# Mutational analysis of a minibinder against a DinB family protein

The starting design is a 66-residue helical minibinder directed at a DinB family protein from Cytophagales.

Target sequence: MPKQLLTDLLLQNQLTCSFAFQQITPENAHLRLNPQAASVGFIYRHVAETMNLFGYFLGMPSEVTNTTMGHTDEGQGNDVEESSLLLQKGFDMLQNCINSTPDEAWNDPIDTPFFGTVSRVRIFSHVLFHNAHHAGQIALTLSKGA

Starting design: NAFIEDLMEVFRKIKRTGSYEEALKYLLEFMKKHGLDKKEEEEVKKSGSPEEIKRILMRLMKKMFF

The two are predicted to dock like this:
């Protein structure tokens, strides 16, 4: 039961976020909402890296290098194709997590540095919310940024 | 992953210590190892207490997660 529900949530997250992510090109990745904001390319890379890095909390540790969490935008994400590959790697990791996690383990408490101790399913949910949060920022920046 | 593992370890060490000097050392080593924002590094150097270090770490985590 959890496996099917979580798979549907993941598929919908991919679909909903794709409307923003698919619009990103090498030519528009530099756009920013204002001079102090991160660029589309940085935000996109940050989504991809963060999704993979949260695998640690889900029992799916990642070799993906962090270049964006806690960092200033210095051009990380200029390679849009690389960010897209990392993004797909992250979505694949989440599906693998769903496939390999026993149903009852989704209620297991996991220690986190920001949220304290929360259930595994809340960590999974945060990743989906984080993806959509930044997809919205990307869509707005592509529409209104410079 | 070394970044996330180091982040968890630094959080645990800072939570355990009552020593301002140890907390500052742990946070600065982490920030330097991972090339974190120089502005945040400077704010850490100016801090005066373990509670301030914890607040800075929480702010960094908010930037990472949002």
């Amino acid at each position: 039961m959890p496996k099917q529900l979580l798979t549907d949530l993941l598929l919908q997250n991919q679909l909903t976020c794709s409307f923003a992510f698919q619009q990103i090109t090498p030519e528009n990745a530099h756009l920013r909402l204002n001079p102090q904001a991160a660029s589309v390319g940085f935000i996109y890379r940050h989504v991809a890296e963060t999704m993979n890095l949260f695998g640690y909390f889900l029992g799916m540790p990642s070799e993906v290098t962090n270049t964006t969490m806690g960092h200033t935008d210095e051009g990380q994400g200029n390679d849009v194709e690389e960010s897209s590959l990392l993004l797909q790697k992250g979505f694949d990791m989440l599906q693998n997590c769903i496939n390999s996690t026993p149903d009852e383990a989704w209620n297991d408490p996991i220690d986190t540095p920001f949220f304290g101790t929360v259930s595994r399913v809340r960590i999974f949910s945060h990743v989906l919310f984080h993806n959509a949060h930044h997809a919205g920022q990307i869509a707005l920046t592509l529409s209104k940024g410079a | 992953n070394a970044f996330i593992e180091d982040l968890m370890e630094v959080f645990r060490k800072i939570k355990r210590t009552g020593s301002y000097e140890e907390a500052l050392k742990y946070l600065l080593e982490f920030m330097k190892k991972h090339g974190l924002d120089k502005k945040e590094e400077e704010e850490v150097k100016k801090s005066g207490s373990p509670e301030e270090i914890k607040r800075i770490l929480m702010r960094l985590m908010k930037k990472m997660f949002f």

All structures and changes in binding described here come from computation, not measurement.

The binder's first helix lays I4 and M8 against a hydrophobic patch formed by the target's L53, Y56 and F57. Binder residues 34 to 37 meet the target loop from G70 to T72. At the binder's C-terminal end, M61, F65 and F66 gather around the target's F114, near several target histidines. Each variant is built on the current lead, initially this design, and compared with it.

## F3->L and M8->F

Together, F3->L and M8->F appear detrimental to predicted binding. In the lead, F3 rests on the target's N66 and M69, and M8 on its Y56, F57 and P113. The variant has no reliable pose, so crowding by the rigid new ring is only a conjecture.

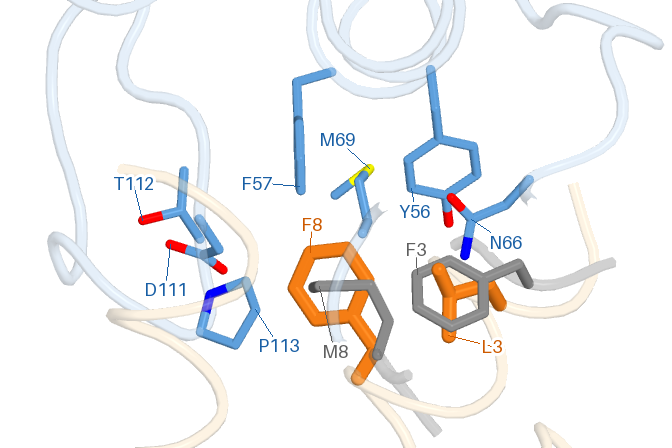
M8->F and F3->L near the target's Y56, F57, N66, M69 and P113, with old side chains gray, new ones orange and target residues blue. In every panel, a dashed line is a polar contact in that particular model; only those that persist from model to model count as bonds in the text.

## I4->M and K54->R

The I4->M and K54->R changes help predicted binding, and both are carried forward. Like isoleucine, M4 covers the target's L53, Y56 and F57, while position 54 makes no lasting contact. The binder's L7 now reaches target P113, and its F65 reaches target F57. Flexible methionine may let these neighbors settle closer.

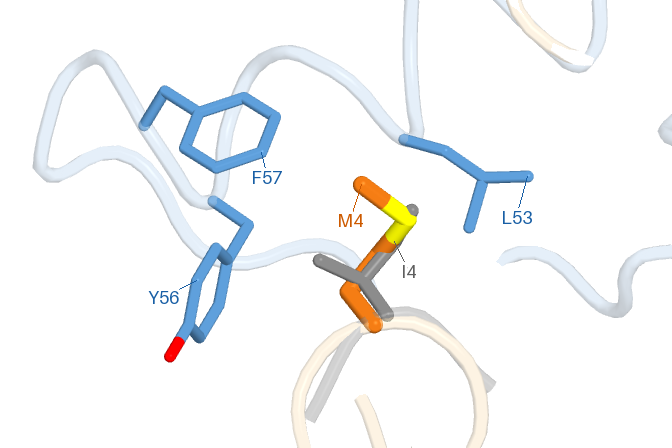
I4->M beside the target's L53, Y56 and F57.

## M4->L and K62->W

With M4->L and K62->W in place, predicted binding is weaker than for the current lead. Leucine keeps the target's L53 and Y56 but misses F57, and tryptophan gives up the lysine's contact with target F114. Either loss could contribute.

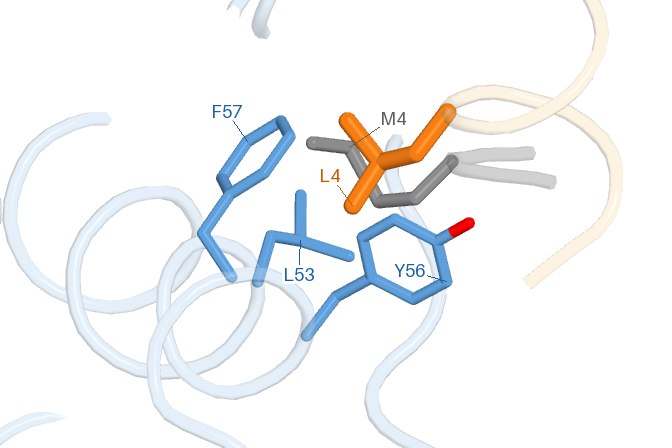
M4->L beside the target's L53, Y56 and F57.

## F3->Y, M61->A and F66->M

What F3->Y, M61->A and F66->M do to predicted binding is weaken it greatly. Y3 preserves the old contacts, but A61 no longer reaches the target's P113. M66 keeps a backbone hydrogen bond to target H134 while losing the ring's packing against F114, F115 and H126. Reduced nonpolar contact around this target loop is the likely cost.

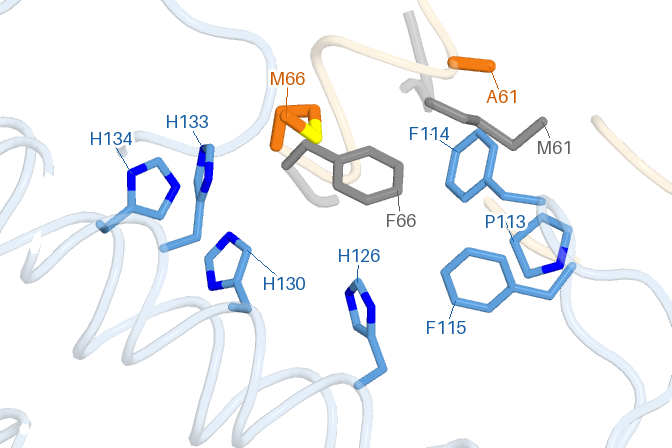
F66->M and M61->A near the target's P113, F114, F115, H126 and H134.

## M4->A and F65->D

Upon M4->A and F65->D, the complex is predicted to form less readily. Alanine touches only the target's Y56. F65 lies among the target's F54, F57, M69 and P113 to F115, whereas D65 offers just backbone hydrogen bonds to H46 and H130. These probably cannot repay the hydrophobic packing lost at both positions.

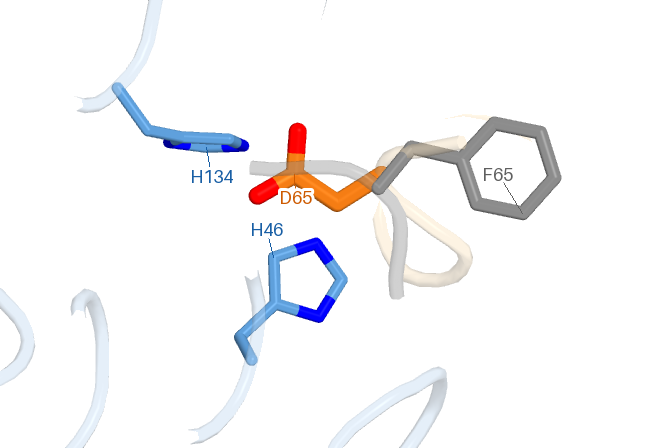
F65->D with the target's H46 and H134, the old binder laid onto the new pose.

## E5->D and M61->I

Of the current lead and the E5->D, M61->I variant, the better predicted binder is the variant, which takes over. The shorter D5 only grazes the target's Y56, while I61 retains P113 and F114. A branched, less flexible side chain may suit that spot, though the contacts do not clearly explain the gain.

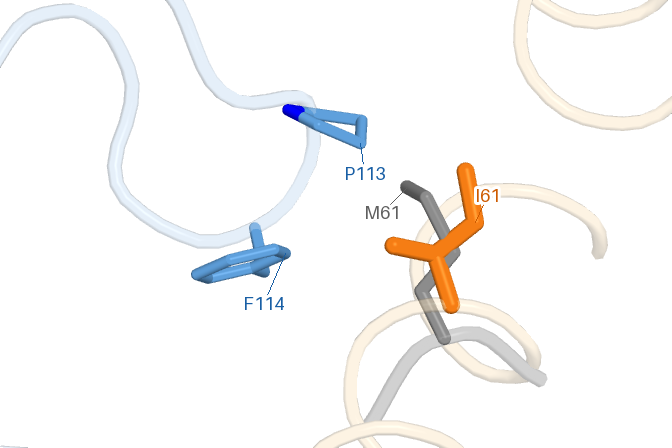
M61->I against the target's P113 and F114.

## F11->H and K38->P

F11->H and K38->P appear inconsequential for predicted binding, and neither is kept. Histidine lies against the target's P113 as phenylalanine does, suggesting that a more polar ring serves equally well. Position 38 has no stable contact in either form.

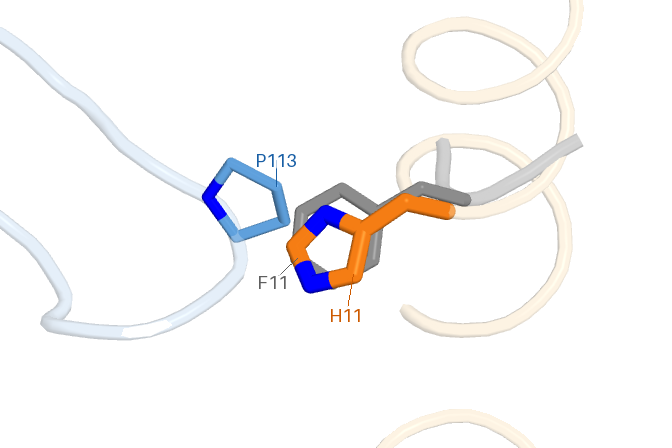
F11->H beside the target's P113.

## N1->S, D37->N and E41->I

The N1->S, D37->N and E41->I changes hurt predicted binding. S1 loses the asparagine's hydrogen bonds to the target backbone at S62 and V64. N37 loses the backbone pairing with target G70 and scarcely touches T72, while position 41 stays clear of the interface. Two polar attachments thus loosen together.

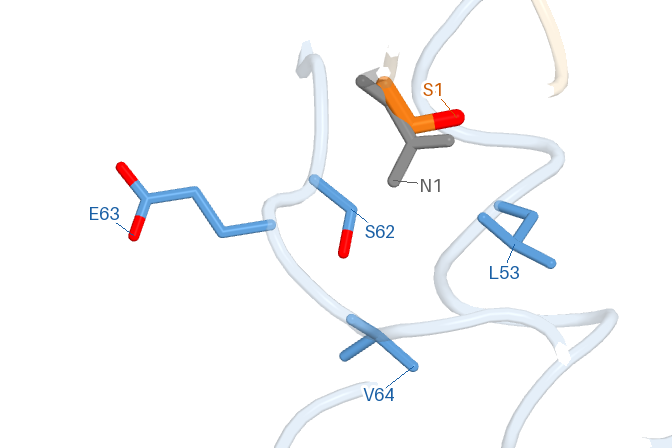
N1->S near the target's L53, S62, E63 and V64.

## F3->M, M4->Y and F66->Y

With F3->M, M4->Y and F66->Y in place, predicted binding is far weaker than for the current lead. All three positions pack against the target in the lead, F66 against its F115 and H126. The tyrosines might be too bulky or polar, but without a dependable pose the cause remains open.

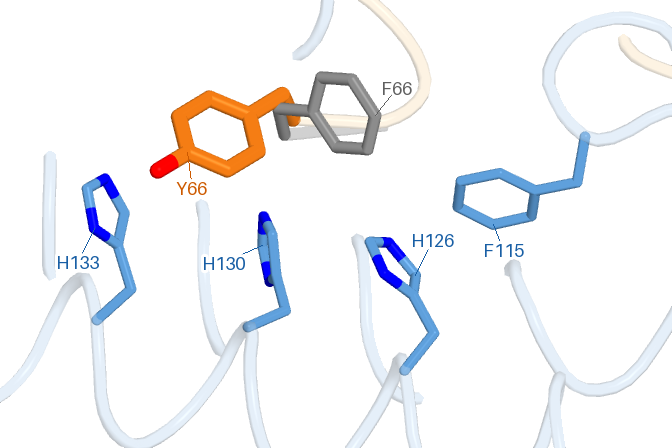
F66->Y near the target's F115, H126, H130 and H133.

## N1->S, K32->E and M64->I

What N1->S, K32->E and M64->I do to predicted binding is strengthen it, giving a new lead. This time S1 hydrogen-bonds to the target backbone at S62 and V64 and touches E63, so serine's fit seems to depend on context. I64 trades packing on the target's M69 and G70 for a backbone hydrogen bond to T50, and E32 makes no lasting contact. The binder's F3 shifts from target M69 to L53 and T65, suggesting a favorable reseating.

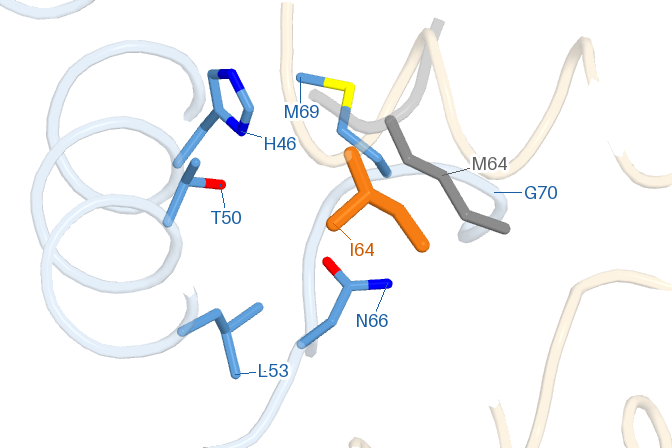
M64->I among the target's H46, T50, L53, N66, M69 and G70.

## L24->K, G35->Q and K63->S

Upon L24->K, G35->Q and K63->S, the complex is predicted to form far less readily. Q35 keeps the backbone hydrogen bond to the target's H71, but S63 loses the lysine's packing on target M69, and the binder's F3 slips back to its earlier position. Position 24 does not engage the target, though a charge there could disturb the binder's fold.

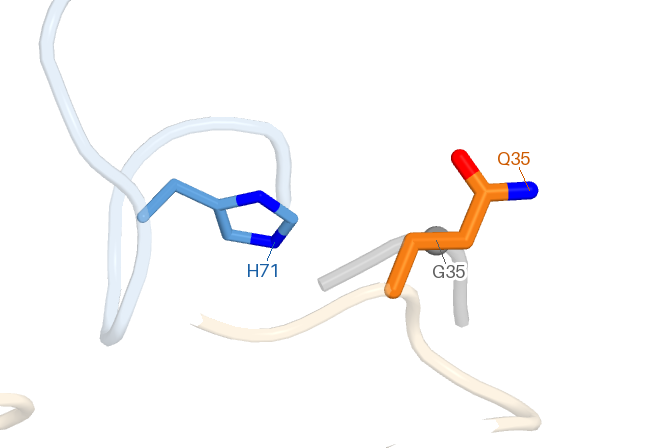
G35->Q beside the target's H71.

## D37->N and K63->S

Between the current lead and the D37->N, K63->S variant, the better predicted binder is by far the lead. N37 loses its hold on the target's G70 and H71, and S63 again leaves M69. The repeated setback suggests that lysine's long aliphatic stem matters, although K63->S is not isolated.

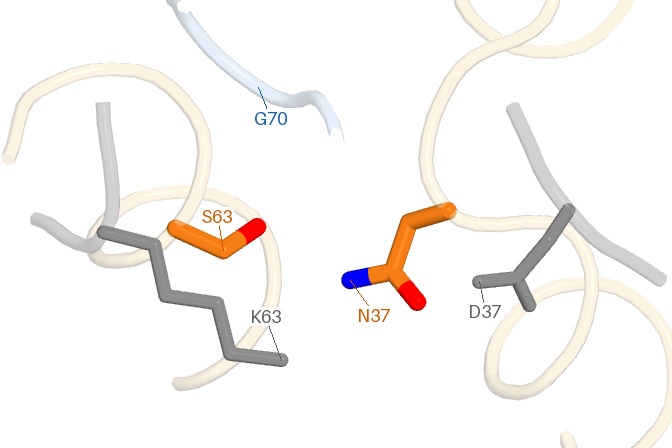
D37->N and K63->S near the target's G70, the old binder laid onto the new pose.

## F3->G, D5->G and I61->N

F3->G, D5->G and I61->N appear strongly detrimental to predicted binding, and no trustworthy pose emerges. Glycine removes the ring lying on the target's L53, T65 and N66, and two glycines may destabilize the first helix. Asparagine also puts a polar group where isoleucine meets the target's P113 and F114.

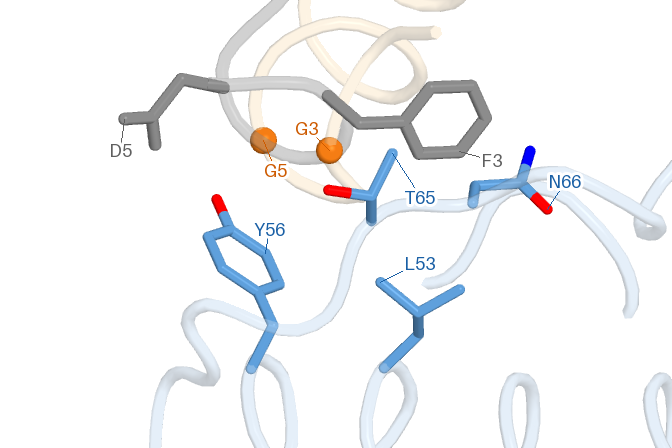
F3->G and D5->G near the target's L53, Y56, T65 and N66.

## H34->Y and D37->N

The H34->Y and D37->N changes hurt predicted binding. Y34 gains a backbone hydrogen bond to the target's H71, and N37 keeps the aspartate's contacts with G70 and H71. The contacts therefore do not explain the decline, which may reflect the lost negative charge.

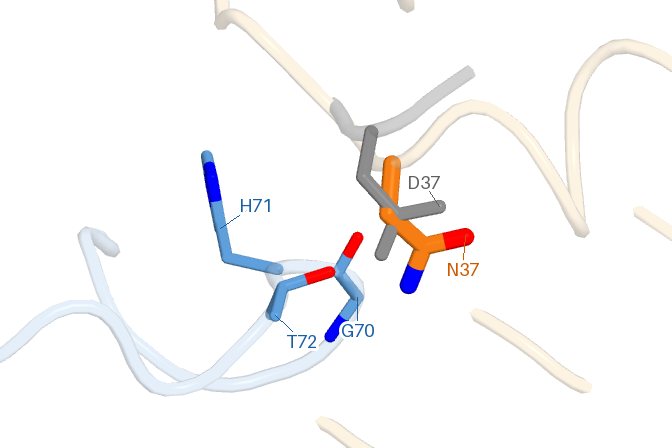
D37->N beside the target's G70, H71 and T72.

## F11->H, G35->Q and K62->H

With F11->H, G35->Q and K62->H in place, predicted binding is stronger than for the current lead, and all three are adopted. H11 still rests on the target's P113, Q35 still bonds through its backbone to H71, and H62 merely brushes F114. These small differences leave the gain unexplained, but G35->Q now seems an unlikely cause of the earlier setback.

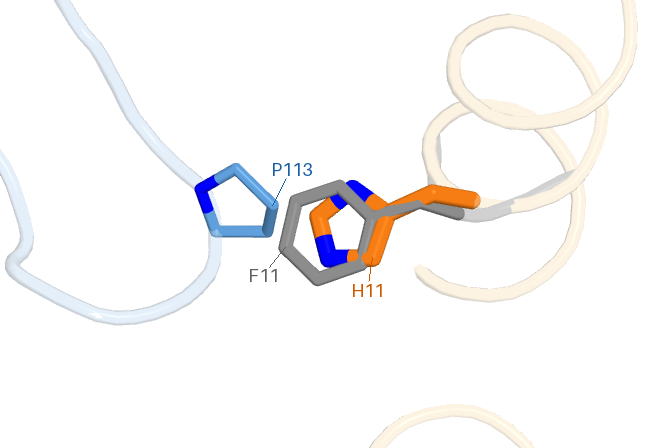
F11->H against the target's P113.

## D37->S and L60->F

What D37->S and L60->F do to predicted binding is weaken it sharply. Serine keeps the backbone pairing with the target's G70 but loses the packing on H71 and the hydrogen bond to T72. F60 finds no stable contact where leucine skims the target's M69 and G70. The binder's F3 and K63 also lose contacts, suggesting a wider shift.

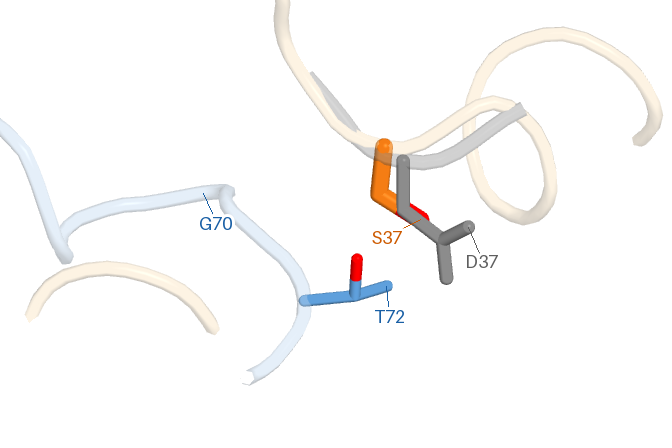
D37->S near the target's G70 and T72, the old binder laid onto the new pose.

## D37->V and I64->V

Upon D37->V and I64->V, the complex is predicted to form much less readily. V37 packs along the target's G70 to T72, but its side chain cannot hydrogen-bond to T72. The smaller V64 leaves the target's T50 and N66 for G70, and the binder's F3 again drifts from L53 and T65. Added nonpolar contact in the loop apparently does not compensate.

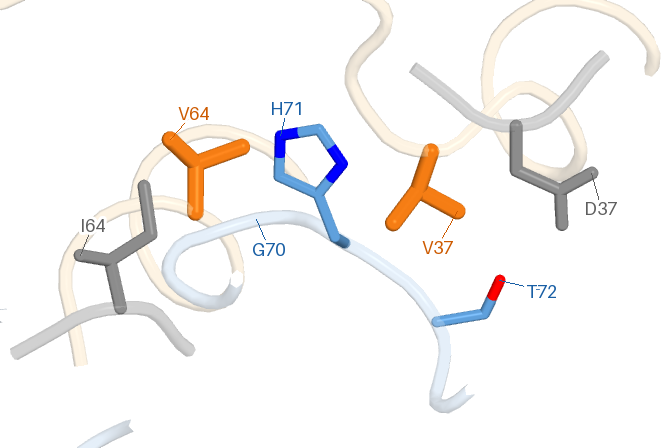
I64->V and D37->V near the target's G70, H71 and T72, the old binder laid onto the new pose.

## The resulting design

The best design overall carries N1->S, I4->M, E5->D, F11->H, K32->E, G35->Q, K54->R, M61->I, K62->H and I64 in place of methionine. It is predicted to bind far better than the starting design, with a confidently modelled interface.

Final sequence: SAFMDDLMEVHRKIKRTGSYEEALKYLLEFMEKHQLDKKEEEEVKKSGSPEEIRRILMRLIHKIFF

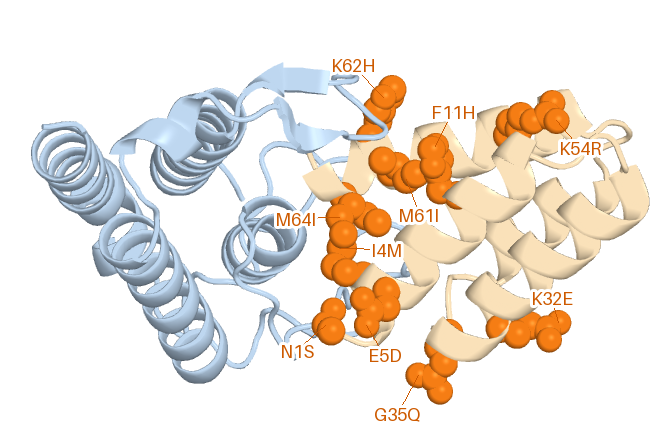
The whole final complex, with the target pale blue, the binder pale orange and side chains that differ from the start as orange spheres.

## What the target favors

Because the mutations come in groups, preferences at single positions are inferences. The predictions favor hydrophobic coverage of two target patches. Around L53, Y56 and F57, the binder does best with phenylalanine at 3 and methionine at 4 and 8. Around P113 to F115, it does best with isoleucine at 61 and phenylalanine at 65 and 66, while position 11 accepts either ring tried.

Along the target's S62 to T72 loop, the predictions favor a small hydrogen-bonding residue at binder position 1, aspartate at 37 and the long side chain of lysine at 63. Isoleucine at 64 accompanies a backbone bond to the target's T50.

They disfavor shrinking the hydrophobic anchors or making them polar, shortening K63 and replacing D37. Extra bulk is no dependable remedy, since the variants with larger rings at 4, 8 or 60, or tryptophan at 62, are all predicted to bind less well.